User: What surface does this 64-residue minibinder cover on its target, the DUF596 domain-containing protein from Campylobacter sputorum?

Target: MLSNIKITDDLLNRIYEYSYGSWISILHYNWWGDELFFDRLLSQEEENELFFIILKALLDEGFAFLFPPEEFYKEKIEDYITPIQIKQNFRIWDISSNEAIEYIRKHMPLDPDYSDDDTIPYWFGNYCPRIGWVDKDTGKIEMGW

Starting binder: SKELVEYLEEKLKRLVKILALLNKYLEETGEEKFKSAIDNVTKVYNSVLEAYEKAVEEVKEEEQ

The predicted pose of the binder on its target:
């Protein structure tokens, strides 16, 4: 049976604390040093799937939101890319978490080794959505660069 | 365990490659997002390095 990774509330809160304010790809790296997984080393396939499970959980619990990937804006990148304008407008991607995950899965590189020349450009490219982090106490959103 | 040491060593190698690519992109573009990404990945690298050093020490103690 292929592994079904389940995110407990405790694990999700620790991931949120580790990742808050960071760019979306950090959800793939941030747990590599977490002792929670040392008793059971994950296969590469399980690590790749864990990113999607974590992201979905964060979205479903309201700890984070996604903004539409830049390819959804038909204007020149220069007109869109001013971070201050994005933060001030907070235009959240109006789709379900499942739809967002499917979109990311469709465009994410086949080789999940983020040390490859192909993998890092995806995270900063037009097809990767930006993440906004929700401060649990205030409701304010901090953009994950 | 020796398995954990190898696992963490592989993650460190990948993190070094990621940092090298991010630094290249920062040098080429000057964009703040790459500086932010480098800072975040550096924190991960240091966390994994600490775990690696503990794992290596535990293997040495078991061999004594």
């Amino acid at each position: 049976m292929l592994s079904n990774i389940k995110i407990t509330d405790d694990l999700l809160n620790r991931i949120y604390e580790y990742s808050y304010g960071s760019w979306i790809s950090i959800l793939h790296y941030n747990w590599w040093g977490d002792e929670l997984f040392f008793d059971r080393l994950l296969s590469q396939e399980e690590e790749n799937e864990l990113f999607f499970i974590i992201l979905k959980a964060l979205l479903d619990e309201g700890f984070a939101f996604l903004f539409p990937p830049e390819e959804f804006y038909k204007e020149k990148i220069e007109d869109y890319i001013t971070p201050i304008q994005i933060k001030q407008n907070f235009r959240i991607w109006d789709i379900s978490s499942n739809e967002a995950i499917e979109y990311i899965r469709k465009h994410m590189p086949l080789d999940p080794d983020y040390s490859d020349d192909d993998t890092i450009p995806y995270w900063f490219g037009n097809y990767c959505p930006r993440i906004g982090w929700v401060d649990k106490d205030t409701g304010k959103i901090e953009m994950g660069w | 365990s020796k398995e954990l040491v190898e696992y963490l060593e592989e993650k460190l190698k990948r993190l070094v490659k990621i940092l090298a690519l991010l630094n290249k992109y920062l040098e080429e573009t000057g964009e703040e997002k790459f500086k932010s990404a480098i800072d975040n990945v550096t924190k991960v690298y240091n966390s994994v390095l600490e775990a690696y050093e503990k794992a290596v020490e535990e293997v040495k103690e078991e061999e004594q």

Reply: Its two helices lie across a largely aromatic patch that includes the target's Trp23, Tyr29, Trp32, Ile120 and Phe124, bordered by the acidic Glu47 and Asp113. All structures and binding outcomes here are computed estimates, and none has been measured.

User: What does R14K do in the first helix?

Reply: Predicted affinity is essentially unchanged. The binder's Arg14 rests against the target's Trp32 and forms a salt bridge with Asp113, whereas lysine only grazes Gln44 and Asp113. Keeping the positive charge may be enough. The starting design remains the running best.

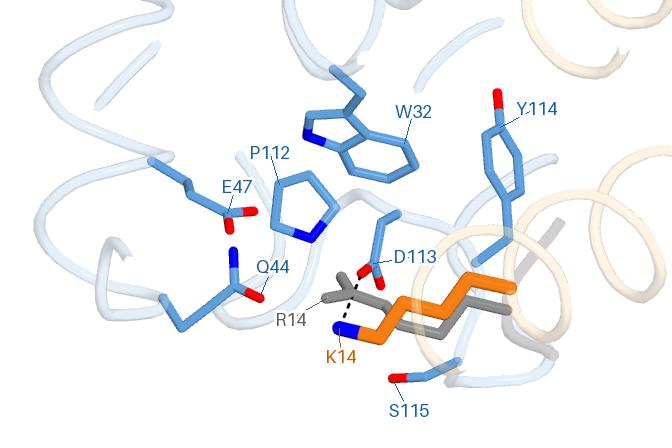
R14K near the target's Trp32, Gln44 and Asp113, with the old side chain gray, the new one orange and target residues blue. Each close-up shows one of several predicted models, with close polar atoms joined by dashes; the discussion ignores those that don't recur across predictions.

User: And F34N, in the second helix?

Reply: It is expected to reduce affinity sharply. The binder's Phe34 sits against the target's Phe124, and with asparagine there is no reliable pose to inspect. A small polar amide is probably a poor partner for that ring.

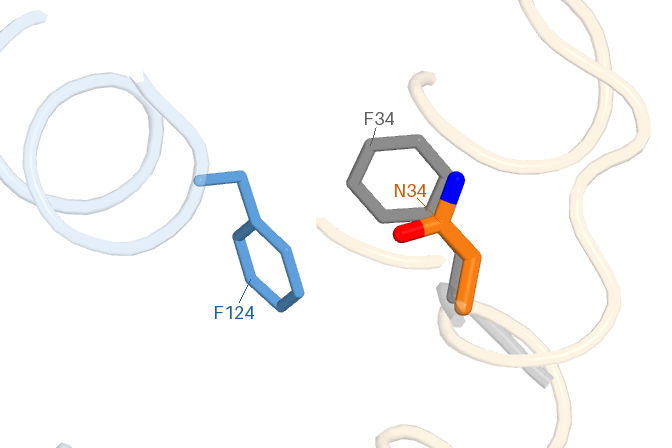
F34N overlaid on the earlier pose, beside the target's Phe124.

User: What about F34L?

Reply: Predicted binding is weaker. Leucine still meets the target's Phe124, but the binder shifts, its Arg14 gaining a salt bridge with Glu47. Hydrophobic contact alone seems not to replace an aromatic pairing.

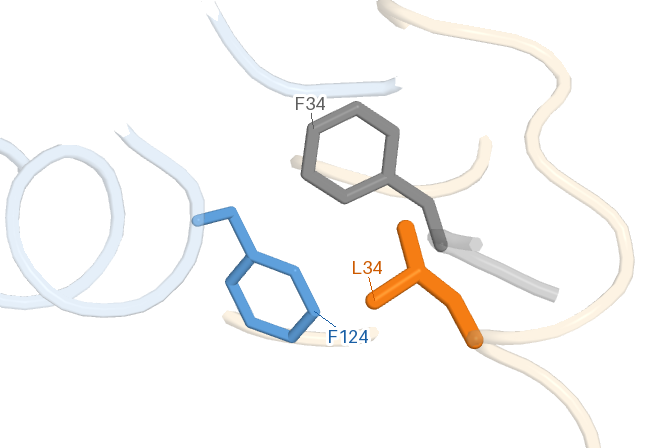
F34L beside the target's Phe124.

User: How does Y7L fare?

Reply: This design is predicted to bind more weakly. Tyr7, in the binder's first helix, touches the target's Leu41 and hydrogen bonds to Glu47. Leucine keeps only the Leu41 contact, having no hydroxyl to offer. The pose also moves, and the binder's Leu15 and Val48 leave the target's Trp32.

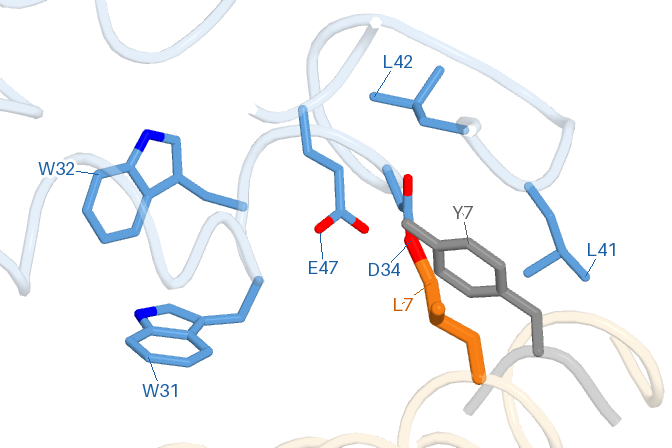
Y7L among the target's Trp31, Leu41 and Glu47.

User: What happens with F34V?

Reply: Predicted affinity is lower. Valine reaches the target's Phe124 as phenylalanine does, but in a shifted pose where the binder's Lys11 and Leu15 lose their packing on Trp32. New salt bridges elsewhere apparently do not compensate.

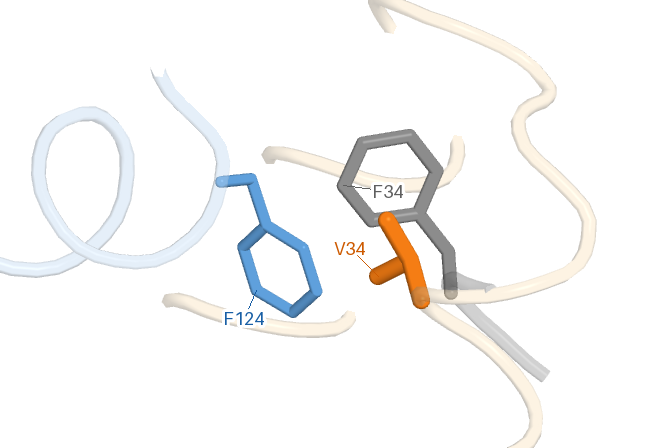
F34V next to the target's Phe124.

User: And K11Y?

Reply: That swap is expected to hurt badly. The binder's Lys11, in the first helix, lies along the target's Trp32 and pairs its charge with Glu47. The tyrosine design has no dependable pose, so lost charge and added bulk are only plausible explanations.

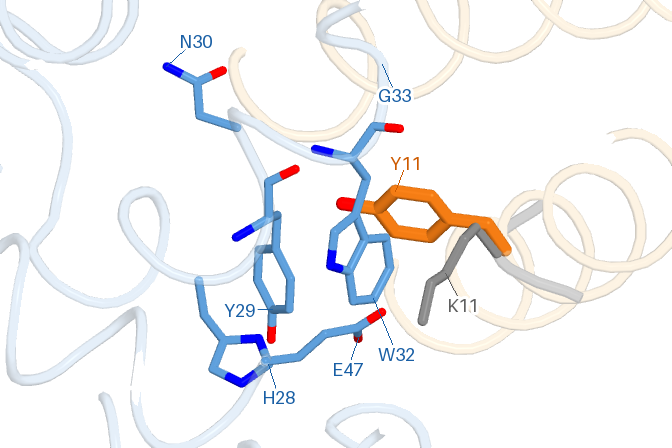
K11Y overlaid on the earlier pose, near the target's Trp32 and Glu47.

User: What does I18G do?

Reply: Predicted binding is much weaker. Ile18, midway along the binder's first helix, contacts the target's Tyr29 and Ile120, and the glycine design finds no trustworthy placement. Removing the side chain likely leaves a gap and loosens the helix.

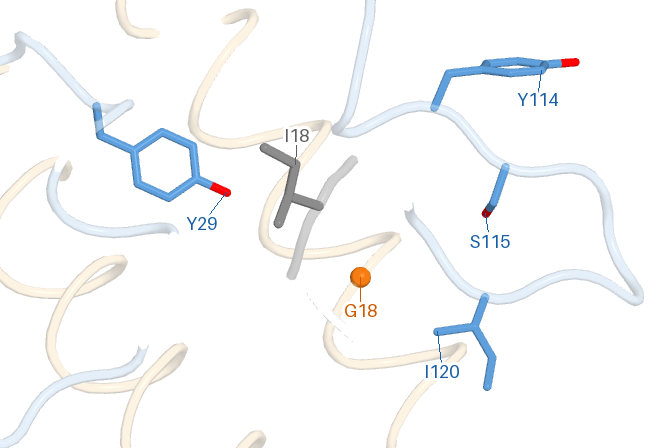
I18G near the target's Tyr29 and Ile120.

User: How about N40Q?

Reply: It is expected to enhance affinity. Asn40, in the binder's second helix, touches and hydrogen bonds to the target's Ser22. Glutamine still touches Ser22, but also reaches Ile26 and hydrogen bonds to the backbone of Trp23 instead. The extra methylene seems to bring the amide to a better partner. The binder's Tyr7 also gains contact with the target's Trp31, and this design becomes the running best.

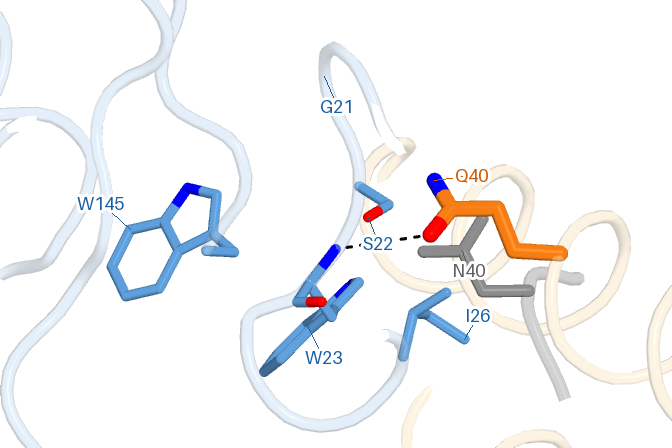
N40Q beside the target's Ser22, Trp23 and Ile26.

User: What if Y7R is added to that?

Reply: Predicted affinity falls below the running best. The binder's Tyr7 now packs against the target's Trp31, Leu41 and Glu47, hydrogen bonding to the last. Arginine keeps Leu41, forms a salt bridge with Glu47 and bonds to the Leu42 backbone, but loses Trp31. Taken with the leucine result, this suggests the site favors a ring and a polar tip together.

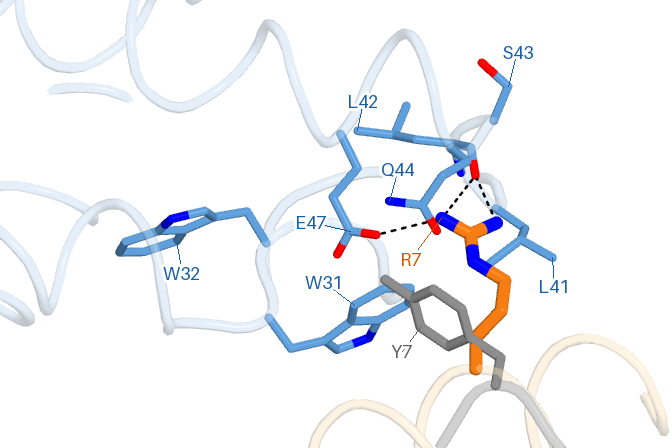
Y7R among the target's Trp31, Leu41, Leu42 and Glu47.

User: And V48I?

Reply: This design is predicted to bind more tightly. In the running best, Val48 in the binder's second helix has no consistent contact with the target. Isoleucine, one carbon larger, reaches the target's Asn30 and Trp31, probably filling spare room. The binder's Leu21 and Tyr25 also gain contacts with the target's Ser115. The running best now carries N40Q/V48I.

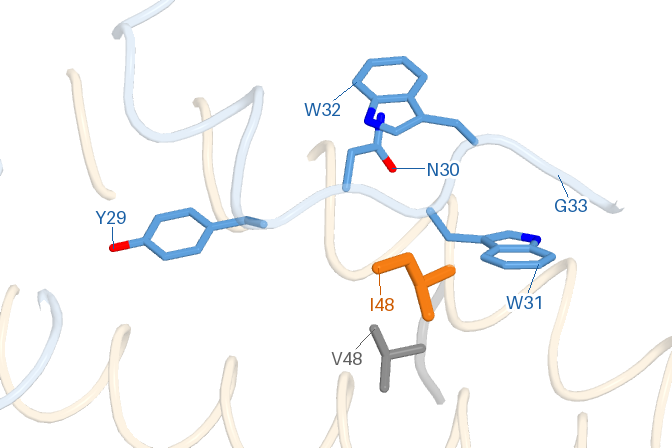
V48I near the target's Asn30 and Trp31.

User: What does K35R change?

Reply: Predicted binding stays about the same. Neither lysine nor arginine at this second-helix position holds a contact with the target, and the charge is preserved. The running best keeps Lys35.

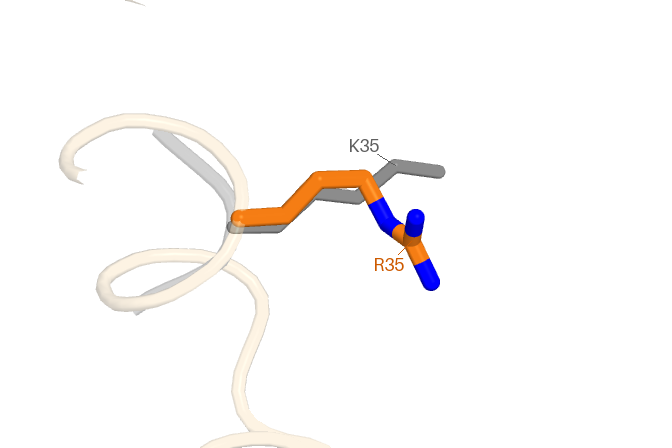
K35R, with no target residue close enough to draw.

User: How does F34I do?

Reply: Predicted affinity is far lower. Isoleucine keeps the contact with the target's Phe124, but the binder shifts, and its Leu4 and Tyr7 come away from the target's Phe37. Since asparagine, leucine and valine also fall short, phenylalanine's flat ring may help seat the whole binder.

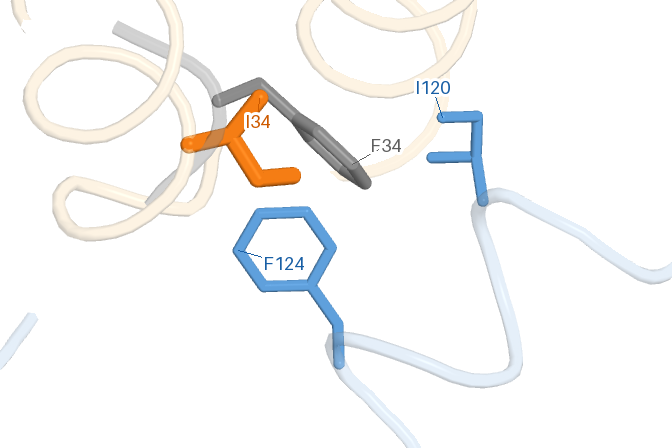
F34I near the target's Ile120 and Phe124.

User: And E3D, near the binder's N terminus?

Reply: The swap is expected to reduce affinity greatly. The binder's Glu3 lies against the target's Asp39, while the shorter aspartate merely brushes Leu41. The binder's Leu4 and Tyr7 lose the target's Phe37, and its Arg14 loses a hydrogen bond to Gln44. Aspartate's lower helix propensity might contribute, but the local contacts hardly explain so large an effect.

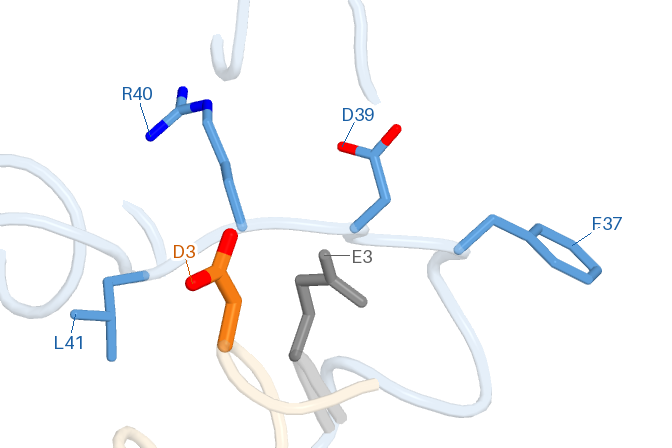
E3D near the target's Phe37, Asp39 and Leu41.

User: What about I48Y?

Reply: This design is predicted to bind much more weakly. The binder's Ile48 fits against the target's Asn30 and Trp31, whereas tyrosine turns to Tyr29, packing there and bonding to its backbone. The pose shifts, and the binder's Leu4 loses the target's Trp31 and Phe37. The space seems to suit something larger than valine but smaller than tyrosine.

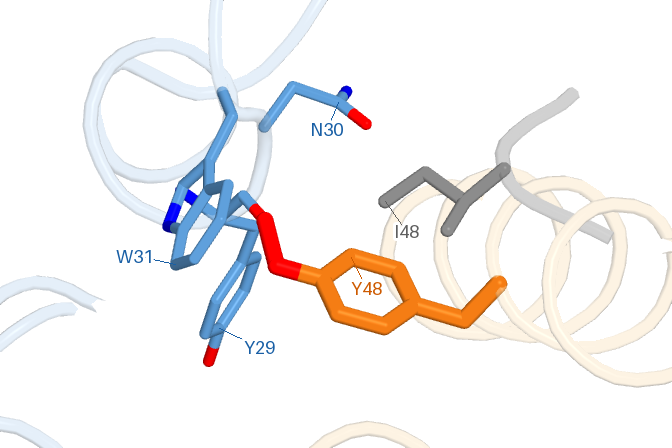
I48Y beside the target's Tyr29, Asn30 and Trp31.

User: How does Y25K fare?

Reply: It is expected to hurt considerably. Tyr25, late in the binder's first helix, lies on the target's Ile120 and Pro121 and hydrogen bonds to Ser115 and the Thr119 backbone. Lysine retains only Ile120, and the binder moves. A flexible chain probably cannot match a rigid ring that also positions a hydroxyl.

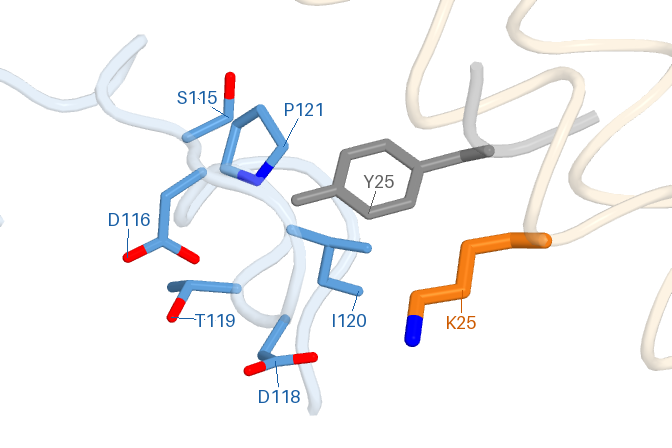
Y25K near the target's Ser115, Thr119, Ile120 and Pro121.

User: And L15F?

Reply: Predicted binding is far weaker. Both leucine and phenylalanine at this first-helix position touch the target's Tyr29, but with the ring the binder shifts. Its Arg14 gains bonds to the target's His28 and Asp116, while its Leu4 and Tyr7 lose Phe37. The added bulk likely pushes the helix out of place.

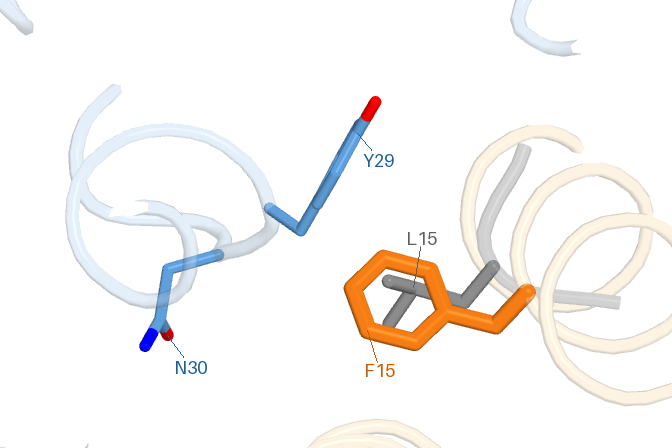
L15F beside the target's Tyr29 and Asn30.

User: Which design is best overall?

Reply: The one carrying N40Q/V48I. Its predicted affinity is much higher than the starting design's, and its interface is modelled with confidence.

Final binder: SKELVEYLEEKLKRLVKILALLNKYLEETGEEKFKSAIDQVTKVYNSILEAYEKAVEEVKEEEQ

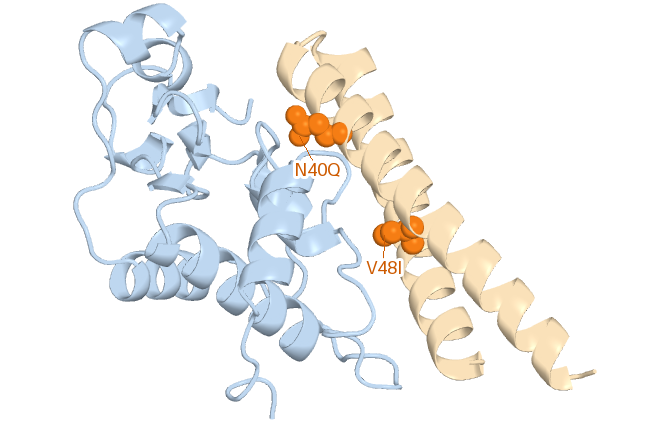
The final complex, with the target pale blue, the binder pale orange and the N40Q/V48I side chains as orange spheres.

User: So what does this target want from a binder?

Reply: The predictions favor aromatic rings at three binder positions: Phe34 against the target's Phe124, Tyr7 against Trp31 with a hydrogen bond to Glu47, and Tyr25 on the loop from Ser115 to Pro121. They favor medium aliphatic side chains in between, with the binder's Leu15 and Ile18 on the target's Tyr29 and its Ile48 on Asn30 and Trp31.

Among polar residues, they favor the binder's Gln40 reaching the target's Trp23 backbone, its Lys11 pairing with Glu47, and glutamate over aspartate at position 3. Binder positions 14 and 35 appear to accept either lysine or arginine.

The predictions argue against replacing those three rings, putting bulky aromatics at binder positions 11, 15 or 48, or stripping the side chain from position 18. A new salt bridge or hydrogen bond is not expected to rescue a swap that costs the binder its packing on the target's aromatic residues.